User: The target is the multifunctional methyltransferase subunit TRM112-like protein of placental mammals. Where does this 94-residue minibinder sit on it?

Target: MKLLTHNLLSSHVRGVGPRGFPLRLQATEVRINPVEFNPDFVARMIPKVEWAALLEAADTLHLVEVPKEPTEGYVNDETFLRKMHHVLLEVDVLEGTLQCPESGRVFPISRGIPNMLLNDEETET

Starting binder: MKDVIRLLREKYGFRVLEEEDDAVILRNARLGVQIEIYASGSGFYFILFAYDPKKMKDERVFFRLQENIVNDIRRLTPGSTIVTEVVQIQIPSQ

Model: The site spans a helical patch, including target Leu4, Leu8, Phe41 and Met45 beside Arg44 and Lys48, and a loop running from Arg111 to Asn119. All structures and outcomes here are computed, not measured in an assay. Each step is compared with the template, the best design so far.

User: Will p.Glu36Thr + p.Phe49Trp let the binder engage the target more strongly?

Model: No, about as strongly, by prediction. In binder strand 3, Thr36 gives up glutamate's hydrogen bond to target His12. In strand 4, the larger Trp49 keeps target Leu9 and reaches Val13. Neither mutation is kept.

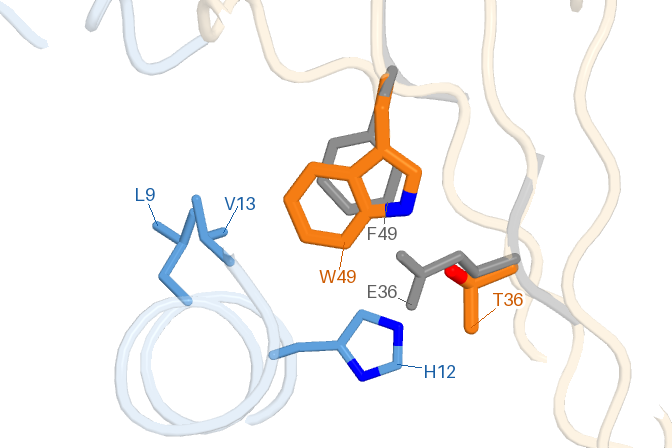
The p.Glu36Thr + p.Phe49Trp sites, with old side chains gray, new ones orange, and target Leu9, His12 and Val13 blue. Here and below, any dashes link polar atoms that lie close in one sampled model; the description keeps to bonds found in a majority of the models.

User: Does p.Ile89His tighten or loosen the modelled complex?

Model: Neither; it is about as tight. This strand 5 position keeps target Met116 but loses Val13, while binder Pro92 picks up target Arg14. The template stays.

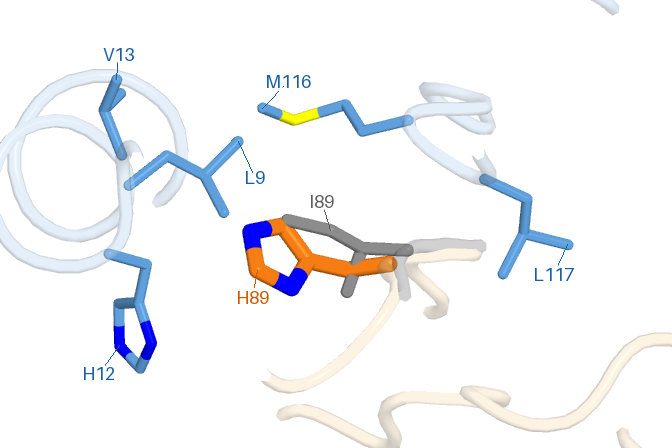
Mutation p.Ile89His with target Val13 and Met116.

User: Determine whether binding rises after p.Tyr38Gln + p.Gln90Val.

Model: No, predicted binding falls, so both are dropped. Tyr38 in strand 3 lies against target Leu8, Met45 and Lys48, whereas polar glutamine reaches only Lys48. Loop residue Val90 keeps target Leu117 but loses Leu118. Reduced hydrophobic packing is a plausible cause, though neither mutation is isolated.

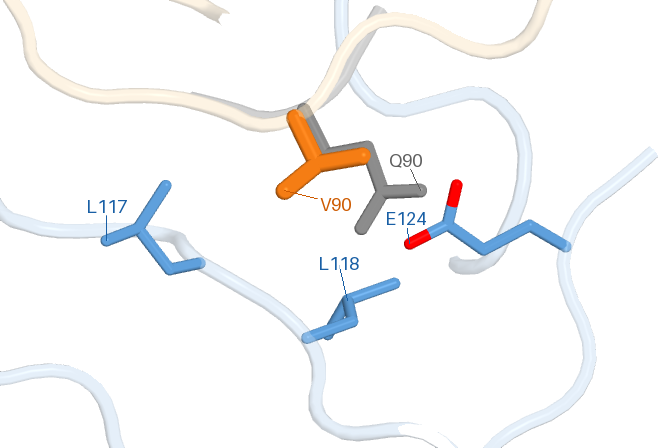
Mutation p.Gln90Val with target Leu117 and Leu118.

User: Is the interaction likely to be reinforced by p.Val83Ile?

Model: No, likely left as is. The longer strand 5 side chain keeps target Lys2 and adds Val35 and Leu89, without evident benefit. Valine stays.

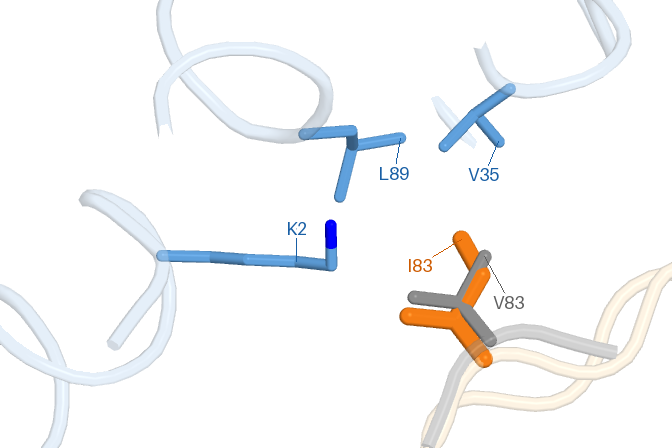
Mutation p.Val83Ile with target Lys2, Val35 and Leu89.

User: Rank p.Gln88Lys against the template: which binds more strongly?

Model: The variant is predicted to be stronger and becomes the template. Like glutamine, Lys88 in strand 5 touches target Ile113, Asn115 and Leu117 and forms backbone hydrogen bonds with Pro114 and Met116. Binder Met56 gains target Leu117, and binder Gln90 loses Leu118. These contacts do not clearly explain the gain.

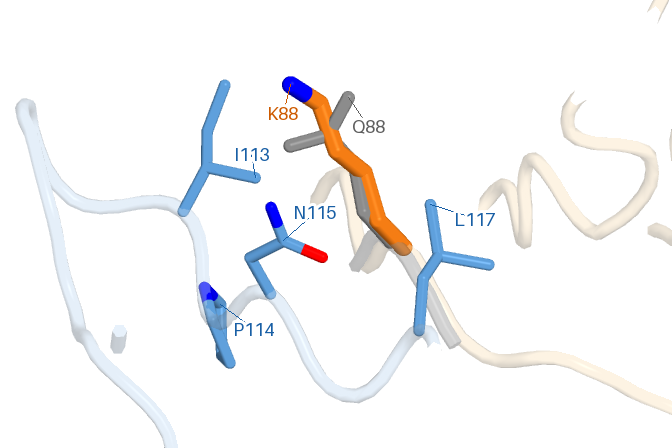
Mutation p.Gln88Lys with target Ile113, Asn115 and Leu117.

User: Will p.Asp22Met + p.Glu85Gln make the binder engage more strongly?

Model: No, expected binding is similar. Loop residue Met22 replaces salt bridges to target Arg44 and Lys48 with packing against both and Met45. In strand 5, Gln85 removes a negative charge near target Asp92 and adds a hydrogen bond to the Gly112 backbone. Gains and losses may cancel, and the template stands.

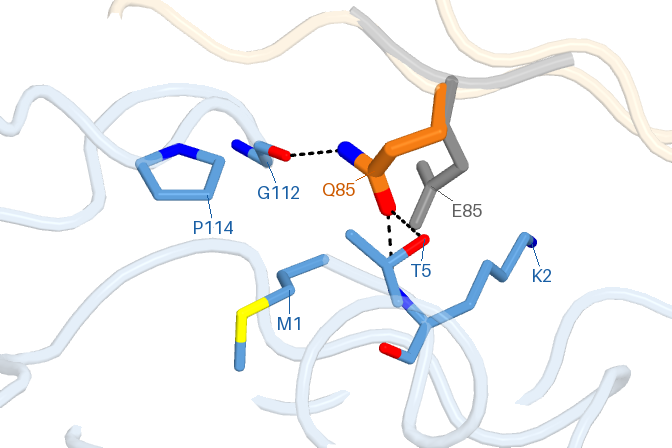
Mutation p.Glu85Gln with target Lys2, Thr5 and Gly112.

User: In the model, does p.Ala39Ser tighten or loosen the complex?

Model: Neither; the modelled complex holds about as well. Both side chains at this strand 3 position only graze target Phe41, and alanine stays.

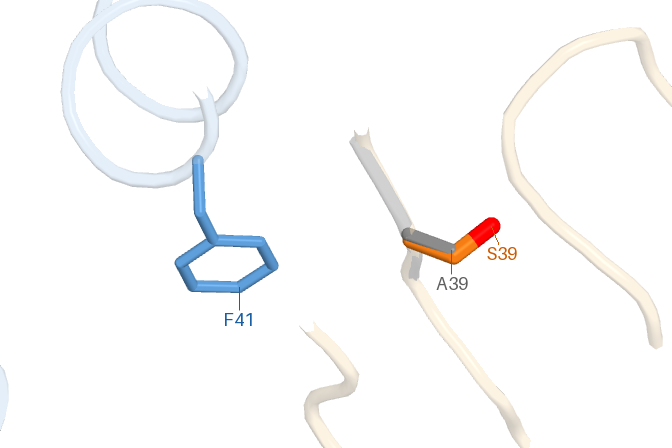
Mutation p.Ala39Ser with target Phe41.

User: Does binding rise after p.Val86Trp + p.Lys88Thr?

Model: No, computed binding falls, and the pair is discarded. In strand 5, Trp86 touches target Ile113 as valine does. Thr88 keeps the backbone bonds, but both it and binder Phe63 lose Ile113. The bulky tryptophan may crowd this area, though this step cannot separate the mutations.

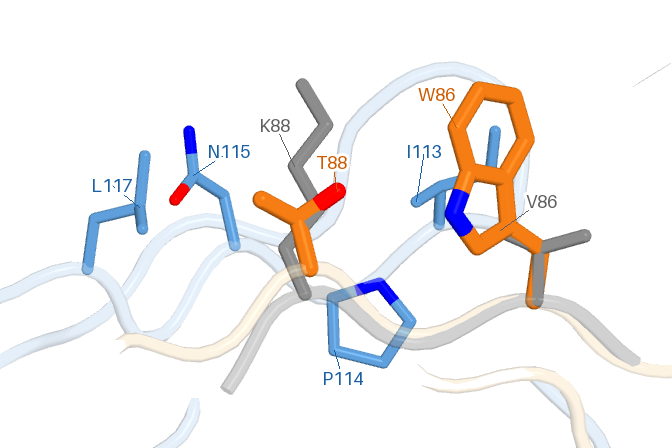
Mutations p.Val86Trp + p.Lys88Thr with target Ile113, Pro114 and Asn115.

User: Is p.Gln90Asn likely to reinforce the interaction?

Model: No, it is predicted to stay as is. The shorter amide preserves contact with target Leu117 and the hydrogen bond to the Leu118 backbone, adding packing against Leu118. The template is unchanged.

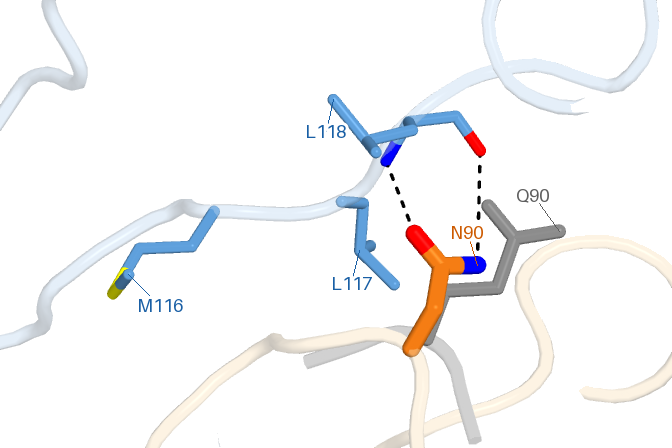
Mutation p.Gln90Asn with target Met116, Leu117 and Leu118.

User: Which binds more strongly, p.Met56Tyr + p.Thr81Tyr or the template?

Model: The template is predicted to, so it stays. Loop residue 56 loses its hold on target Leu117. In strand 5, Tyr81 hydrogen-bonds to the backbone of target Glu36, already threonine's partner, and spreads onto Asn38 and Phe41. Binder Ser42 and Tyr38 lose those two residues, respectively, suggesting competition for space, although either mutation could be responsible.

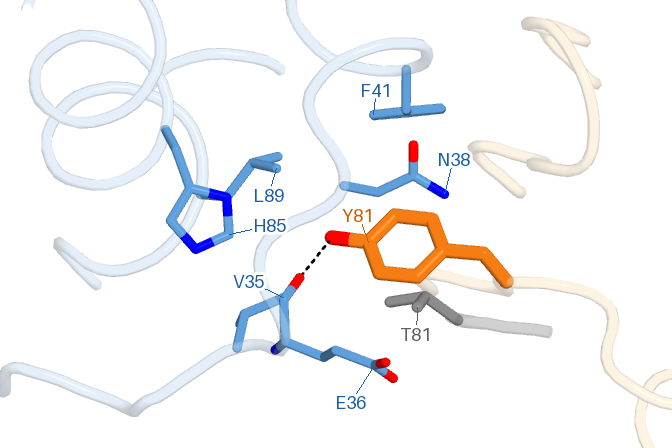
Mutation p.Thr81Tyr with target Glu36, Asn38 and Phe41.

User: Will p.Tyr38Ile + p.Lys88Ser let the binder engage more strongly?

Model: Yes, more strongly in the prediction, making this the new template. Ile38 keeps target Leu8, Phe41 and Met45, a good match for its hydrocarbon side chain, but releases Lys48. Ser88 retains only the backbone bonds to target Pro114 and Met116. The binder also shifts: its Glu20 replaces Asp22 in the salt bridge to target Lys48, and its Phe44 gains target Val35 and Asn38. The new seating may explain the gain, which cannot be assigned to either mutation alone.

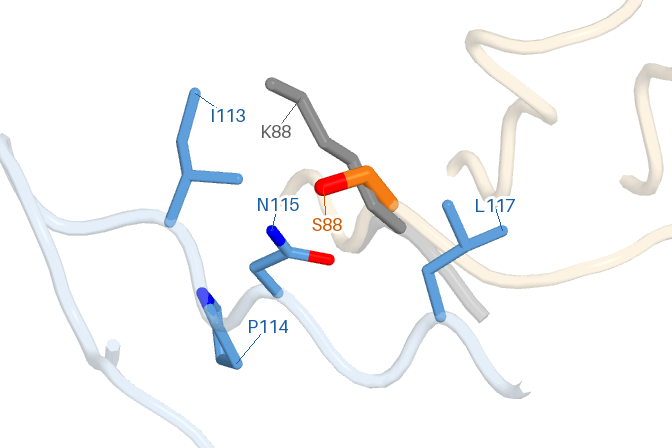
Mutation p.Lys88Ser with target Ile113, Pro114 and Asn115.

User: On this template, does p.Gln90Asn tighten or loosen the complex?

Model: Neither, in the model. Gln90 now only brushes target Leu117, while asparagine contacts Leu117, Leu118 and Thr123 and hydrogen-bonds to the Leu118 backbone. The extra contacts bring no evident advantage, so glutamine stays.

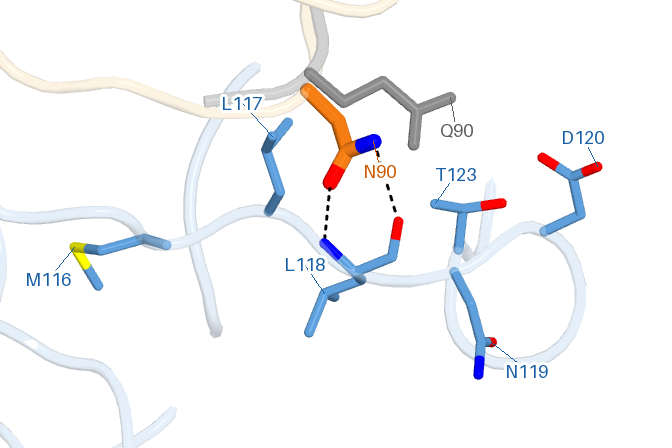
Mutation p.Gln90Asn with target Leu117, Leu118 and Thr123.

User: Determine whether binding rises after p.Ala39Gln + p.Phe46Ser.

Model: No, predicted binding falls sharply, and neither is kept. Phe46 in strand 4 nestles among target Leu4, Leu8, Phe41 and Leu89, while small, polar serine touches only Phe41. Position 39 is peripheral before and after, so emptying that hydrophobic patch is the likelier cause, though unproven.

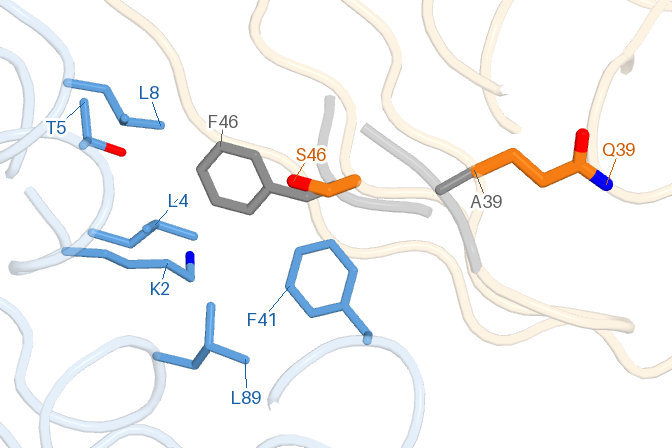
Mutations p.Ala39Gln + p.Phe46Ser with target Leu4, Leu8, Phe41 and Leu89.

User: Is the interaction likely to be reinforced by p.Gly43Ala?

Model: No, it is predicted to be severely undermined. Gly43 in strand 4 hardly meets target Asn38, whereas alanine presses against Asn38 and Phe41. The binder moves, separating its Glu20 from target Lys48, Ile38 from Phe41, and Phe44 from Val35. Perhaps the methyl group does not fit, or the backbone needs glycine's flexibility. Glycine stays.

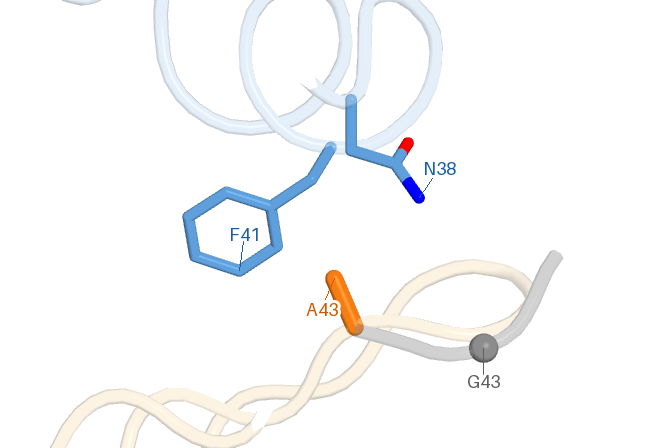
Mutation p.Gly43Ala with target Asn38 and Phe41.

User: Rank p.Asp22Asn + p.Phe46Ile against the template.

Model: The template is predicted to bind far more strongly and is retained. Neutral Asn22 loses the salt bridge to target Arg44, and Ile46 makes no lasting target contact as the binder shifts. Hydrophobicity alone may not replace the phenylalanine ring, but the lost charge could also matter.

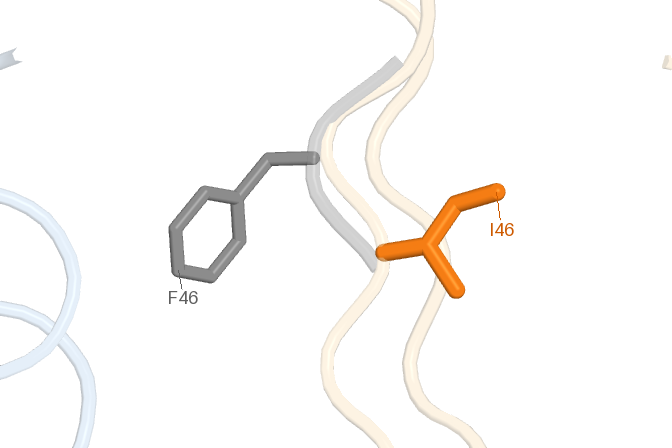
Mutation p.Phe46Ile, with the old binder laid onto the new pose and no target residue near enough to draw.

User: Will p.Lys54Arg let the binder engage more strongly?

Model: No, about as strongly in the model. Lysine in this loop rests against target Leu117, while arginine keeps the charge but only skims it. Lysine stays.

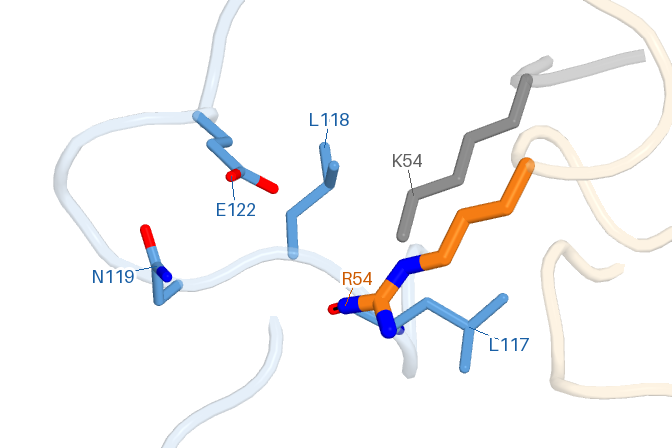
Mutation p.Lys54Arg with target Leu117, Asn119 and Glu122.

User: Which design is best overall?

Model: The one carrying p.Tyr38Ile + p.Gln88Ser relative to the start, with far better predicted binding than that design.

Final binder: MKDVIRLLREKYGFRVLEEEDDAVILRNARLGVQIEIIASGSGFYFILFAYDPKKMKDERVFFRLQENIVNDIRRLTPGSTIVTEVVSIQIPSQ

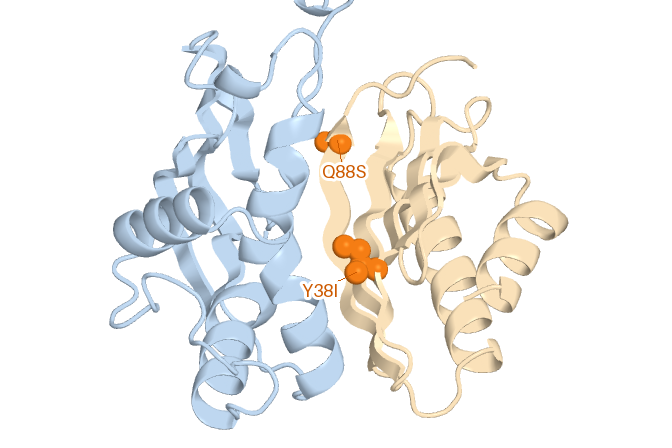
The final complex, with the target pale blue, the binder pale orange, and side chains that differ from the start as orange spheres.

User: What does this target want from a binder?

Model: The predictions favor hydrophobic cover for the helical patch: isoleucine at binder position 38 and phenylalanines at 44 and 46, with glycine at 43. Alongside, acidic binder Glu20 and Asp22 pair with target Lys48 and Arg44. At the target loop, they favor backbone pairing from binder position 88 to Pro114 and Met116, where serine suffices alongside Ile38, flanked by nonpolar Val86, Val87 and Ile89. Extra contacts at binder positions 83 and 90 add little.

The clearest thing to avoid is enlarging binder Gly43. Paired mutations also argue, less directly, against removing the ring at 46, making 38 polar, or placing bulky aromatics at 56, 81 or 86.